# Fitting a minibinder to a bacterial nuclease

A site that mixes hydrocarbon with polar groups poses a chemical problem: a binder must cover the nonpolar surface while replacing the hydrogen bonds of the water it displaces. The target here, a putative bacterial pre-16S rRNA nuclease, presented such a mixture to a 90-residue minibinder.

Target sequence: MTKPARLMALDVGSRRTGVAVSDELGLYAHARPALKGGSRALLDALPPLVANEAVDEVVVGLPLTLSGEDSPQTSATRAFVERLRERLDVPVTTWDERLSSVEAARYVPSGRHRDGTLDSAAAALLLQAVLDSRAGDPA

Starting binder: STARRVLLGAFDANPPQVSRVFSEEDLKKIRGASAEEIIKIIAETFNRNFKEAEKGELDDEDKALVKILGEYFAFIVKKAEKLEALAEAQ

Here is the predicted structure of the unmutated complex.
């Protein structure tokens, strides 16, 4: 099989994590329902989801400061990535969130997006940036 | 066309997000539209939403969604425009 790798992107937050997966042709990101809960809930929920979606690689957004330095949020995300790697049989990589407006969703107060629609839009943007970067010039 | 297919696929991939930003009239209109017409609808929709955000007419959630989805569609439009250019060059 020579089909494109199926990617999943995660936009990890303290209470919700945005989720997106790539299509079968690797052309565009599909938002998925956000996952509720913190790090432990994610580590329990992600392995079956990765398997069910036939994901070949997980990409985790990395919330660097504008200067490119780690913050407490960055360090927490890196720790989560290491733990996720222990539970998955596919690569887990990170993506620099400074390349897009993903952070715009991170601190929005509760509102109409309680079901995680905004969080998963952020994950879809993150994943779309990854797809475009890796394809260079899509066919 | 391939460009049209890519544009329509992006709308189909993100229904709740798209429904919050695009009017029902435009979502219906794109199904019969050319790639060029769809790109115009995208541009007009986000230009309008960005102006509303600047005037304080959108709450924080809608402002963030418009910004994020605008960048998402910018990737898709760039892809579609490249595909149109390649088709014309041949």
């Amino acid at each position: 099989m020579t089909k494109p790798a199926r990617l999943m992107a995660l936009d990890v937050g303290s209470r919700r994590t945005g989720v997106a997966v790539s299509d079968e042709l690797g052309l565009y990101a599909h938002a998925r329902p956000a996952l509720k809960g913190g790090s432990r809930a994610l580590l329990d929920a992600l392995p079956p989801l990765v398997a069910n979606e036939a994901v070949d690689e997980v990409v985790v957004g990395l919330p660097l400061t504008l200067s490119g330095e780690d913050s407490p949020q960055t360090s927490a995300t890196r720790a989560f990535v290491e733990r996720l790697r222990e539970r998955l049989d596919v690569p887990v990589t990170t993506w620099d969130e400074r390349l897009s407006s993903v952070e715009a969703a991170r601190y929005v107060p509760s509102g109409r997006h309680r079901d995680g629609t905004l969080d998963s839009a952020a994950a879809a943007l993150l994943l779309q940036a990854v797809l475009d970067s890796r394809a260079g010039d899509p066919a | 066309s391939t460009a049209r297919r890519v544009l329509l696929g992006a709308f189909d991939a993100n229904p709740p997000q798209v429904s919050r930003v695009f009017s029902e009239e435009d979502l219906k209109k794109i199904r019969g539209a050319s790639a060029e017409e769809i790109i115009k609808i995208i541009a007009e929709t986000f230009n309008r939403n960005f102006k509303e955000a600047e005037k304080g007419e959108l709450d924080d959630e809608d402002k963030a969604l418009v910004k994020i989805l605008g960048e998402y569609f910018a990737f898709i439009v760039k892809k579609a425009e490249k595909l149109e250019a390649l088709a014309e060059a041949q």

All structures and binding effects were computed rather than measured. Each design was made from, and compared with, the best one so far, called the parent. Changes always refer to binder residues.

## 1. Positions 13 and 65

Changing Ala13 to His and Leu65 to Ile gave a predicted loss. In the first helix, His13 kept alanine's packing against target Tyr28 and His30 and added hydrogen bonds to both. In the fifth helix, Ile65 still touched target Leu118. These contacts did not explain the loss.

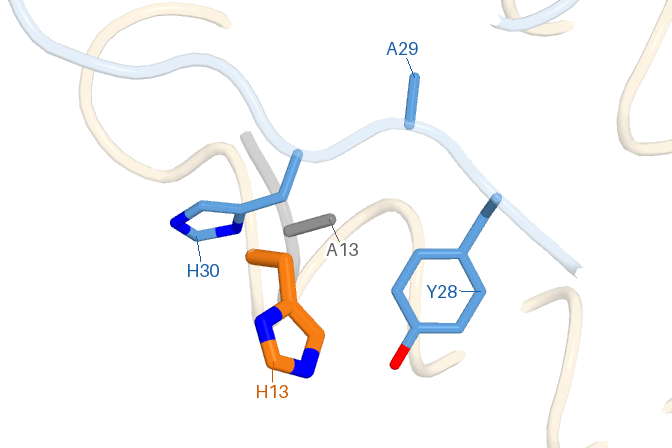
Ala13 to His beside target Tyr28, Ala29 and His30, with the old side chain gray, the new one orange and target residues blue. Here and below, any dashes link polar atoms that lie close in one sampled model; a bond that most other predictions lack is treated as absent in the text.

## 2. Positions 13, 75 and 83

With Ala13 to Leu, Phe75 to Glu and Leu83 to Val, computed binding went down sharply. Leu13 touched target His30 but missed Tyr28. Phe75, in the fifth helix, had covered target Leu125, Gln128, Ala129 and Asp132; glutamate gave up that packing and brought a negative charge near Asp132, probably causing repulsion. Position 83 made no lasting contact either way.

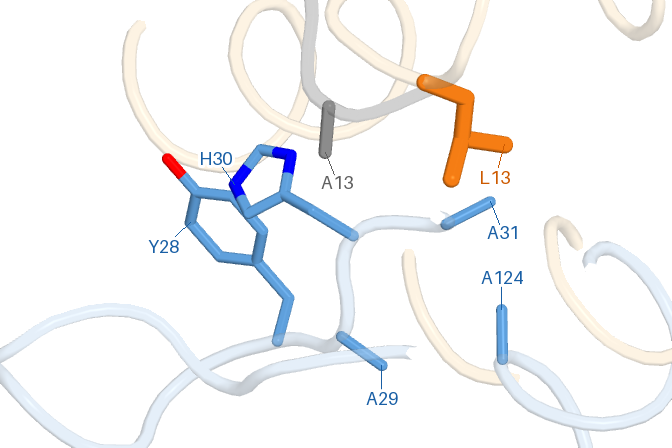
Ala13 to Leu near target Tyr28, His30 and Ala31.

## 3. Positions 13 and 82

Ala13 to Gly and Lys82 to Arg produced a predicted gain. Gly13 traded packing on target Tyr28 and His30 for a backbone-to-backbone hydrogen bond with Ala31, perhaps because removing the methyl group let the chains approach. Arg82 had no persistent partner, although its contribution could not be separated. This design became the parent.

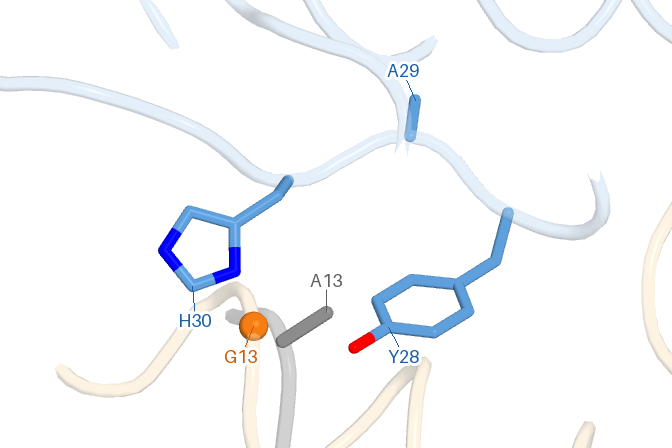
Ala13 to Gly beside target Tyr28, Ala29 and His30.

## 4. Positions 62, 72 and 79

Asp62 to His, Tyr72 to Trp and Lys79 to Gln brought a large predicted loss. No reliable complex emerged. In the parent, Asp62 and Lys79 formed salt bridges with target Arg114 and Asp132, while Tyr72 lay against Ala124, Leu125 and Gln128 and hydrogen-bonded to the Ala29 backbone. Lost charges or the larger ring could have been responsible.

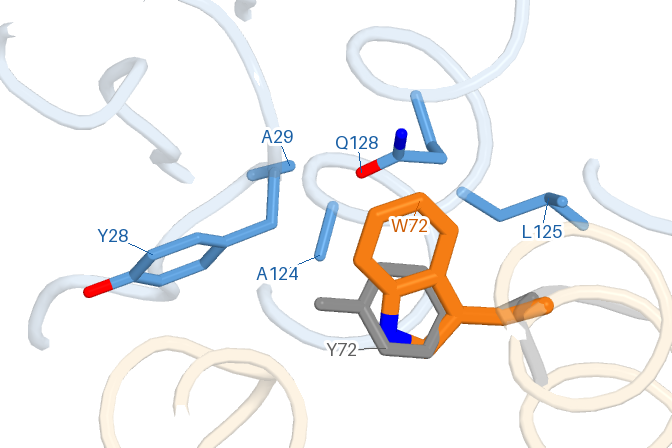
Tyr72 to Trp, overlaid on the parent's pose, near target Ala29, Leu125 and Gln128.

## 5. Positions 6 and 17

Computed binding fell steeply with Val6 to Trp and Gln17 to Arg, and the binder's placement became uncertain. Val6 had touched target Leu27. Gln17, in the second helix, had rested on target Thr117 and Ala121, hydrogen-bonding to the Thr117 backbone. Either replacement may have been too bulky.

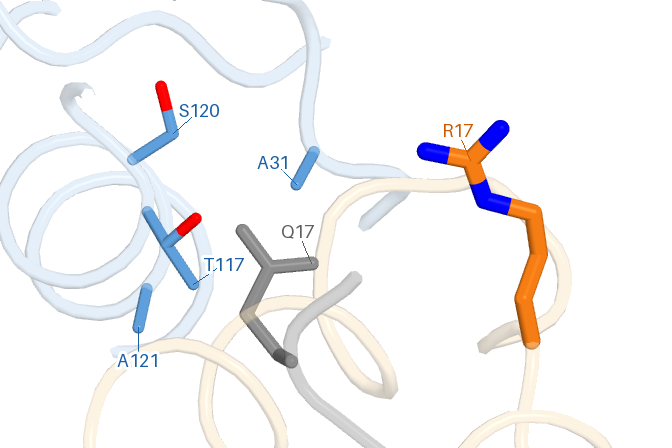
Gln17 to Arg, overlaid on the parent's pose, near target Thr117 and Ala121.

## 6. Positions 72 and 75

Tyr72 to Thr with Phe75 to Trp caused a large predicted loss, leaving no trustworthy pose. Both original rings had lain against target Leu125 and Gln128. Threonine was probably too short to replace tyrosine's packing and reach the target's Ala29 backbone, and tryptophan may have crowded the helix.

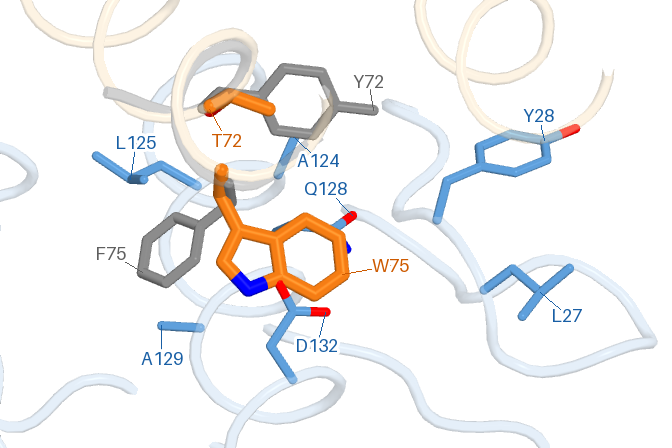
Phe75 to Trp and Tyr72 to Thr, overlaid on the parent's pose, near target Leu125, Gln128 and Asp132.

## 7. Positions 69 and 71

After Leu69 to Ala and Glu71 to Asp, computed binding went far down. Glu71 had hydrogen-bonded to both the side chain and backbone of target Ser101; the shorter aspartate lost the backbone bond, suggesting that reach mattered. Ala69 gave up a marginal contact with target Ala121, and binder Gln17 disengaged from target Thr117. New polar contacts from binder Lys79 and Arg82 did not compensate.

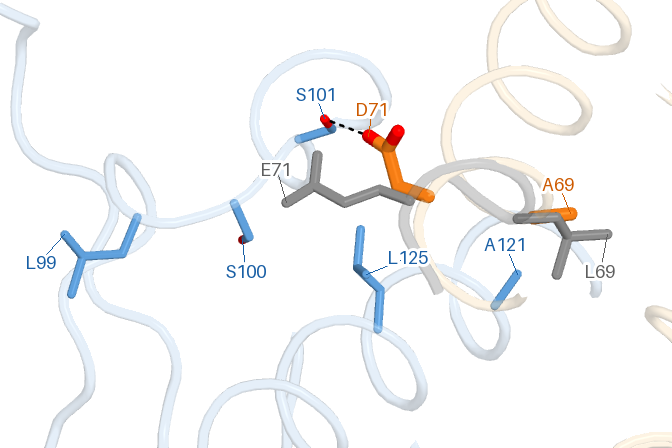
Glu71 to Asp and Leu69 to Ala near target Ser101, Ala121 and Leu125.

## 8. Positions 17, 71 and 83

Gln17 to Leu, Glu71 to Tyr and Leu83 to Tyr led to a heavy predicted loss. The complex could not be placed confidently. Leucine lacked the amide that had bonded to target Thr117, and tyrosine was unlikely to reproduce glutamate's bonding to target Ser101. Leu83 had held no stable contact.

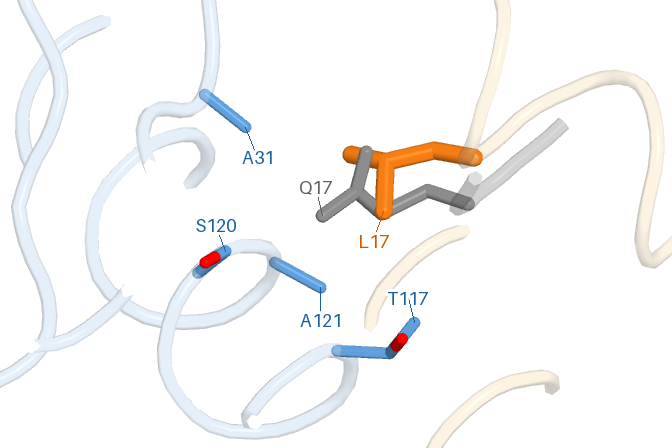
Gln17 to Leu near target Thr117, Ser120 and Ala121.

## 9. Positions 68, 82 and 83

Ile68 to Trp, Arg82 to Trp and Leu83 to Ile drove computed binding sharply down, with no dependable pose. Ile68 had nestled among target Ser101, Ala104, Ala121, Ala122 and Leu125, a space probably too tight for an indole ring. The other two positions had lacked lasting partners.

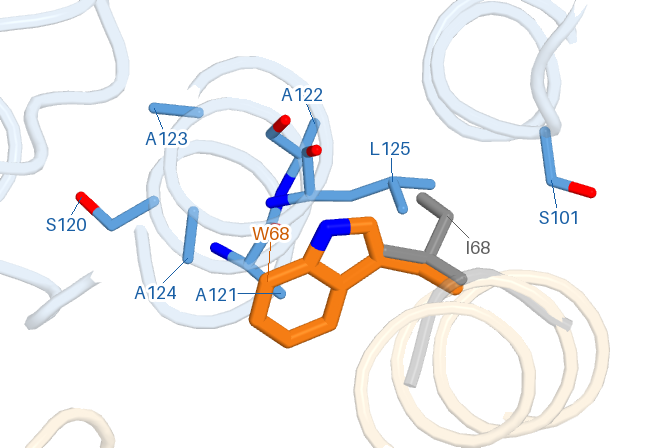
Ile68 to Trp, overlaid on the parent's pose, near target Ser101, Ala121, Ala122 and Leu125.

## 10. Positions 68, 72 and 75

A predicted loss followed Ile68 to Val, Tyr72 to Phe and Phe75 to Ile. Val68 no longer reached target Ala104 or Ala122, Phe72 lacked the hydroxyl that had bonded to target Ala29, and Ile75 touched only target Gln128. Thinner packing plausibly contributed.

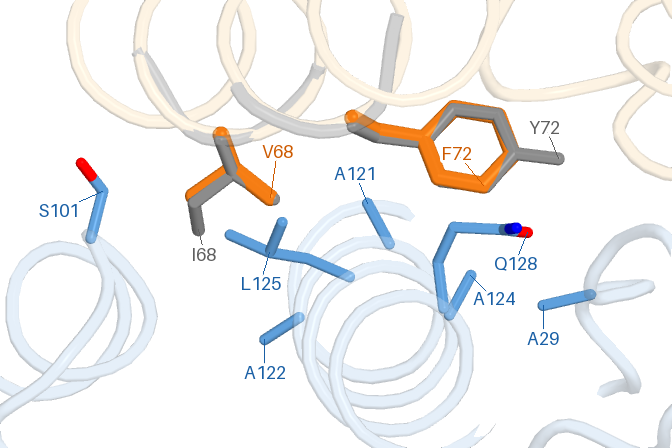
Ile68 to Val and Tyr72 to Phe near target Ala29, Ala121 and Leu125.

## 11. Positions 50, 63 and 75

With Phe50 to Leu, Lys63 to Ala and Phe75 to Arg, computed binding went up. Arg75 left target Leu125 but still lay along Gln128 and Ala129, and formed a salt bridge with Asp132. Nearby, binder Lys78 bonded to the target's Ala139 backbone and Lys79 paired with its Asp137, while binder Glu61 lost a salt bridge to target Arg114. Positions 50 and 63 had no steady target contacts, making arginine the likeliest, though unproven, cause. All three changes passed into the new parent.

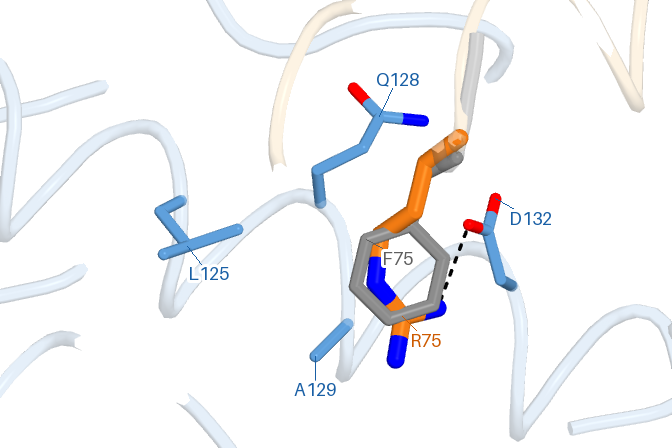
Phe75 to Arg beside target Leu125, Gln128, Ala129 and Asp132.

## 12. Positions 69 and 72

Leu69 to Met and Tyr72 to Phe left computed binding essentially unchanged. Met69 made fuller contact with target Ala121. Phe72 lost the hydrogen bond to target Ala29 but kept the ring's packing on Ala124, Leu125 and Gln128. The effects may have been small or offsetting, and the parent was retained.

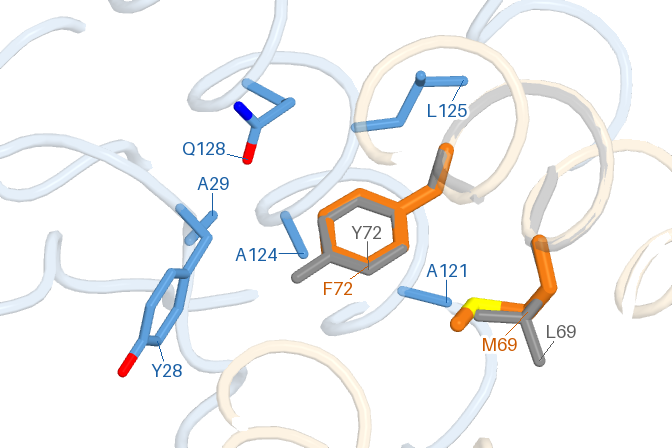
Tyr72 to Phe and Leu69 to Met near target Ala29, Ala121 and Leu125.

## 13. Positions 6, 72 and 77

Val6 to Ile, Tyr72 to Phe and Val77 to Ile gave no clear predicted gain or loss. Ile6 only grazed target Leu27 and Tyr28, position 77 had no regular partner, and binder Glu71 lost its bond to the target's Ser101 backbone. Phe72 again preserved the packing, suggesting that the ring mattered more than the hydroxyl. The parent stayed.

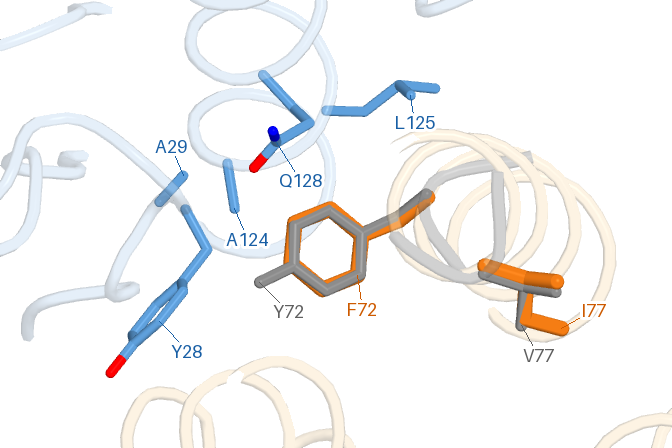
Tyr72 to Phe and Val77 to Ile near target Ala29, Leu125 and Gln128.

## 14. Positions 75 and 78

Computed binding went down with Arg75 to Leu and Lys78 to Arg. Leu75 touched only target Gln128, giving up Ala129 and the Asp132 salt bridge. Arg78 leaned on target Ala139 without lysine's backbone hydrogen bond. Either missing polar interaction could have contributed.

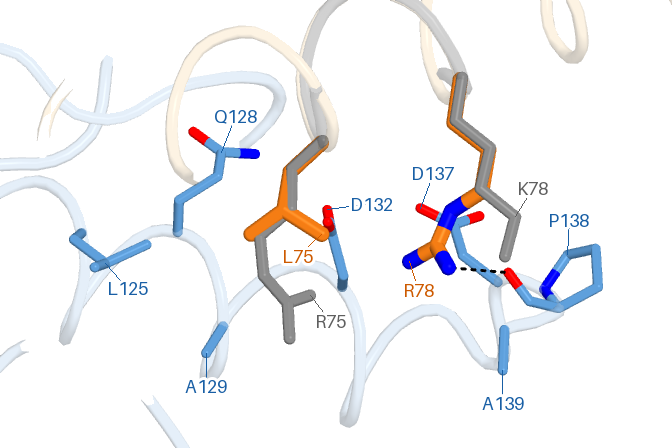
Arg75 to Leu and Lys78 to Arg near target Gln128, Asp132 and Ala139.

## 15. Positions 59, 68 and 71

Asp59 to Trp, Ile68 to Trp and Glu71 to Thr resulted in a large predicted loss and an unreliable pose. Asp59, in a loop, had formed a salt bridge with target Arg112, which tryptophan could not replace. Trp68 again risked crowding, and Thr71 probably lacked glutamate's reach to target Ser101.

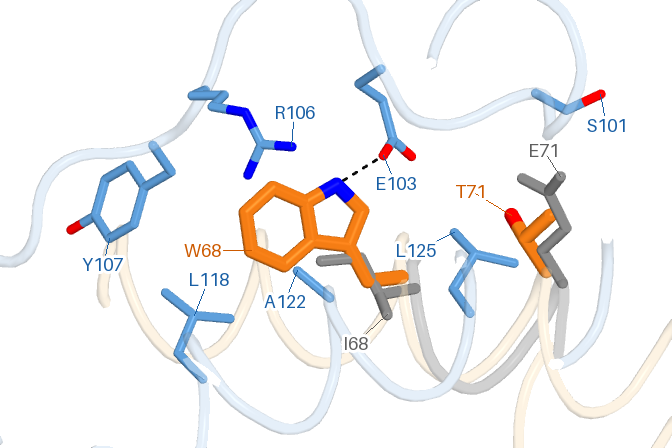
Ile68 to Trp and Glu71 to Thr near target Ser101, Leu118 and Leu125.

## 16. Positions 61, 65 and 71

Glu61 to Ile, Leu65 to Ala and Glu71 to Val sent computed binding steeply down. Ile61 removed a negative charge near target Asp115 but lost contact with Leu118, which Ala65 scarcely reached. Val71 still touched target Leu125 but could not hydrogen-bond to Ser101. Binder Gly13 also lost its bond to target Ala31, suggesting a wider loosening.

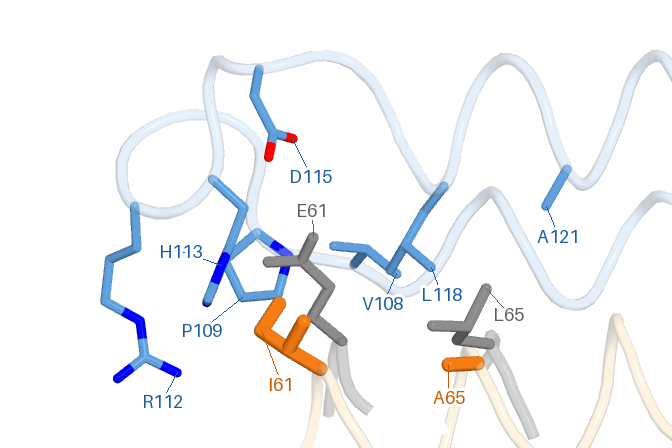
Glu61 to Ile and Leu65 to Ala near target His113, Asp115 and Leu118.

## What the target wants from a binder

Design 11 was the best overall, with a large predicted gain over the start and a confidently modelled interface. It carried Gly13, Leu50, Ala63, Arg75 and Arg82.

Final binder: STARRVLLGAFDGNPPQVSRVFSEEDLKKIRGASAEEIIKIIAETFNRNLKEAEKGELDDEDAALVKILGEYFARIVKKAERLEALAEAQ

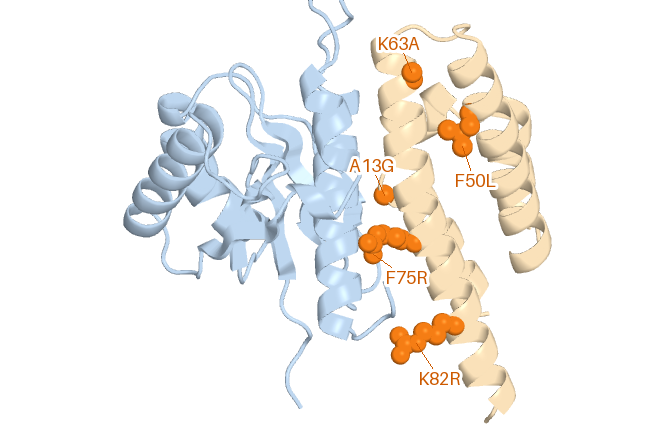
The final complex, with the target pale blue, the binder pale orange and side chains that differ from the start as orange spheres.

The predictions favor a closely fitted nonpolar center on the binder's fifth helix: leucine at 65 against target Leu118, isoleucine at 68 among the target's alanines and Leu125, and tyrosine or phenylalanine at 72. Around it, they favor glycine at 13 beside the target's Ala31 backbone, glutamine at 17 for target Thr117, and glutamate at 71 for target Ser101. Positive side chains at 75, 79 and 82 suit target Asp132 and Asp137.

Because changes came in groups, these preferences are inferences. The predictions argue against tryptophan at 68, 72 or 75, shortened side chains in the center, replacing Glu71, and a negative charge facing target Asp132.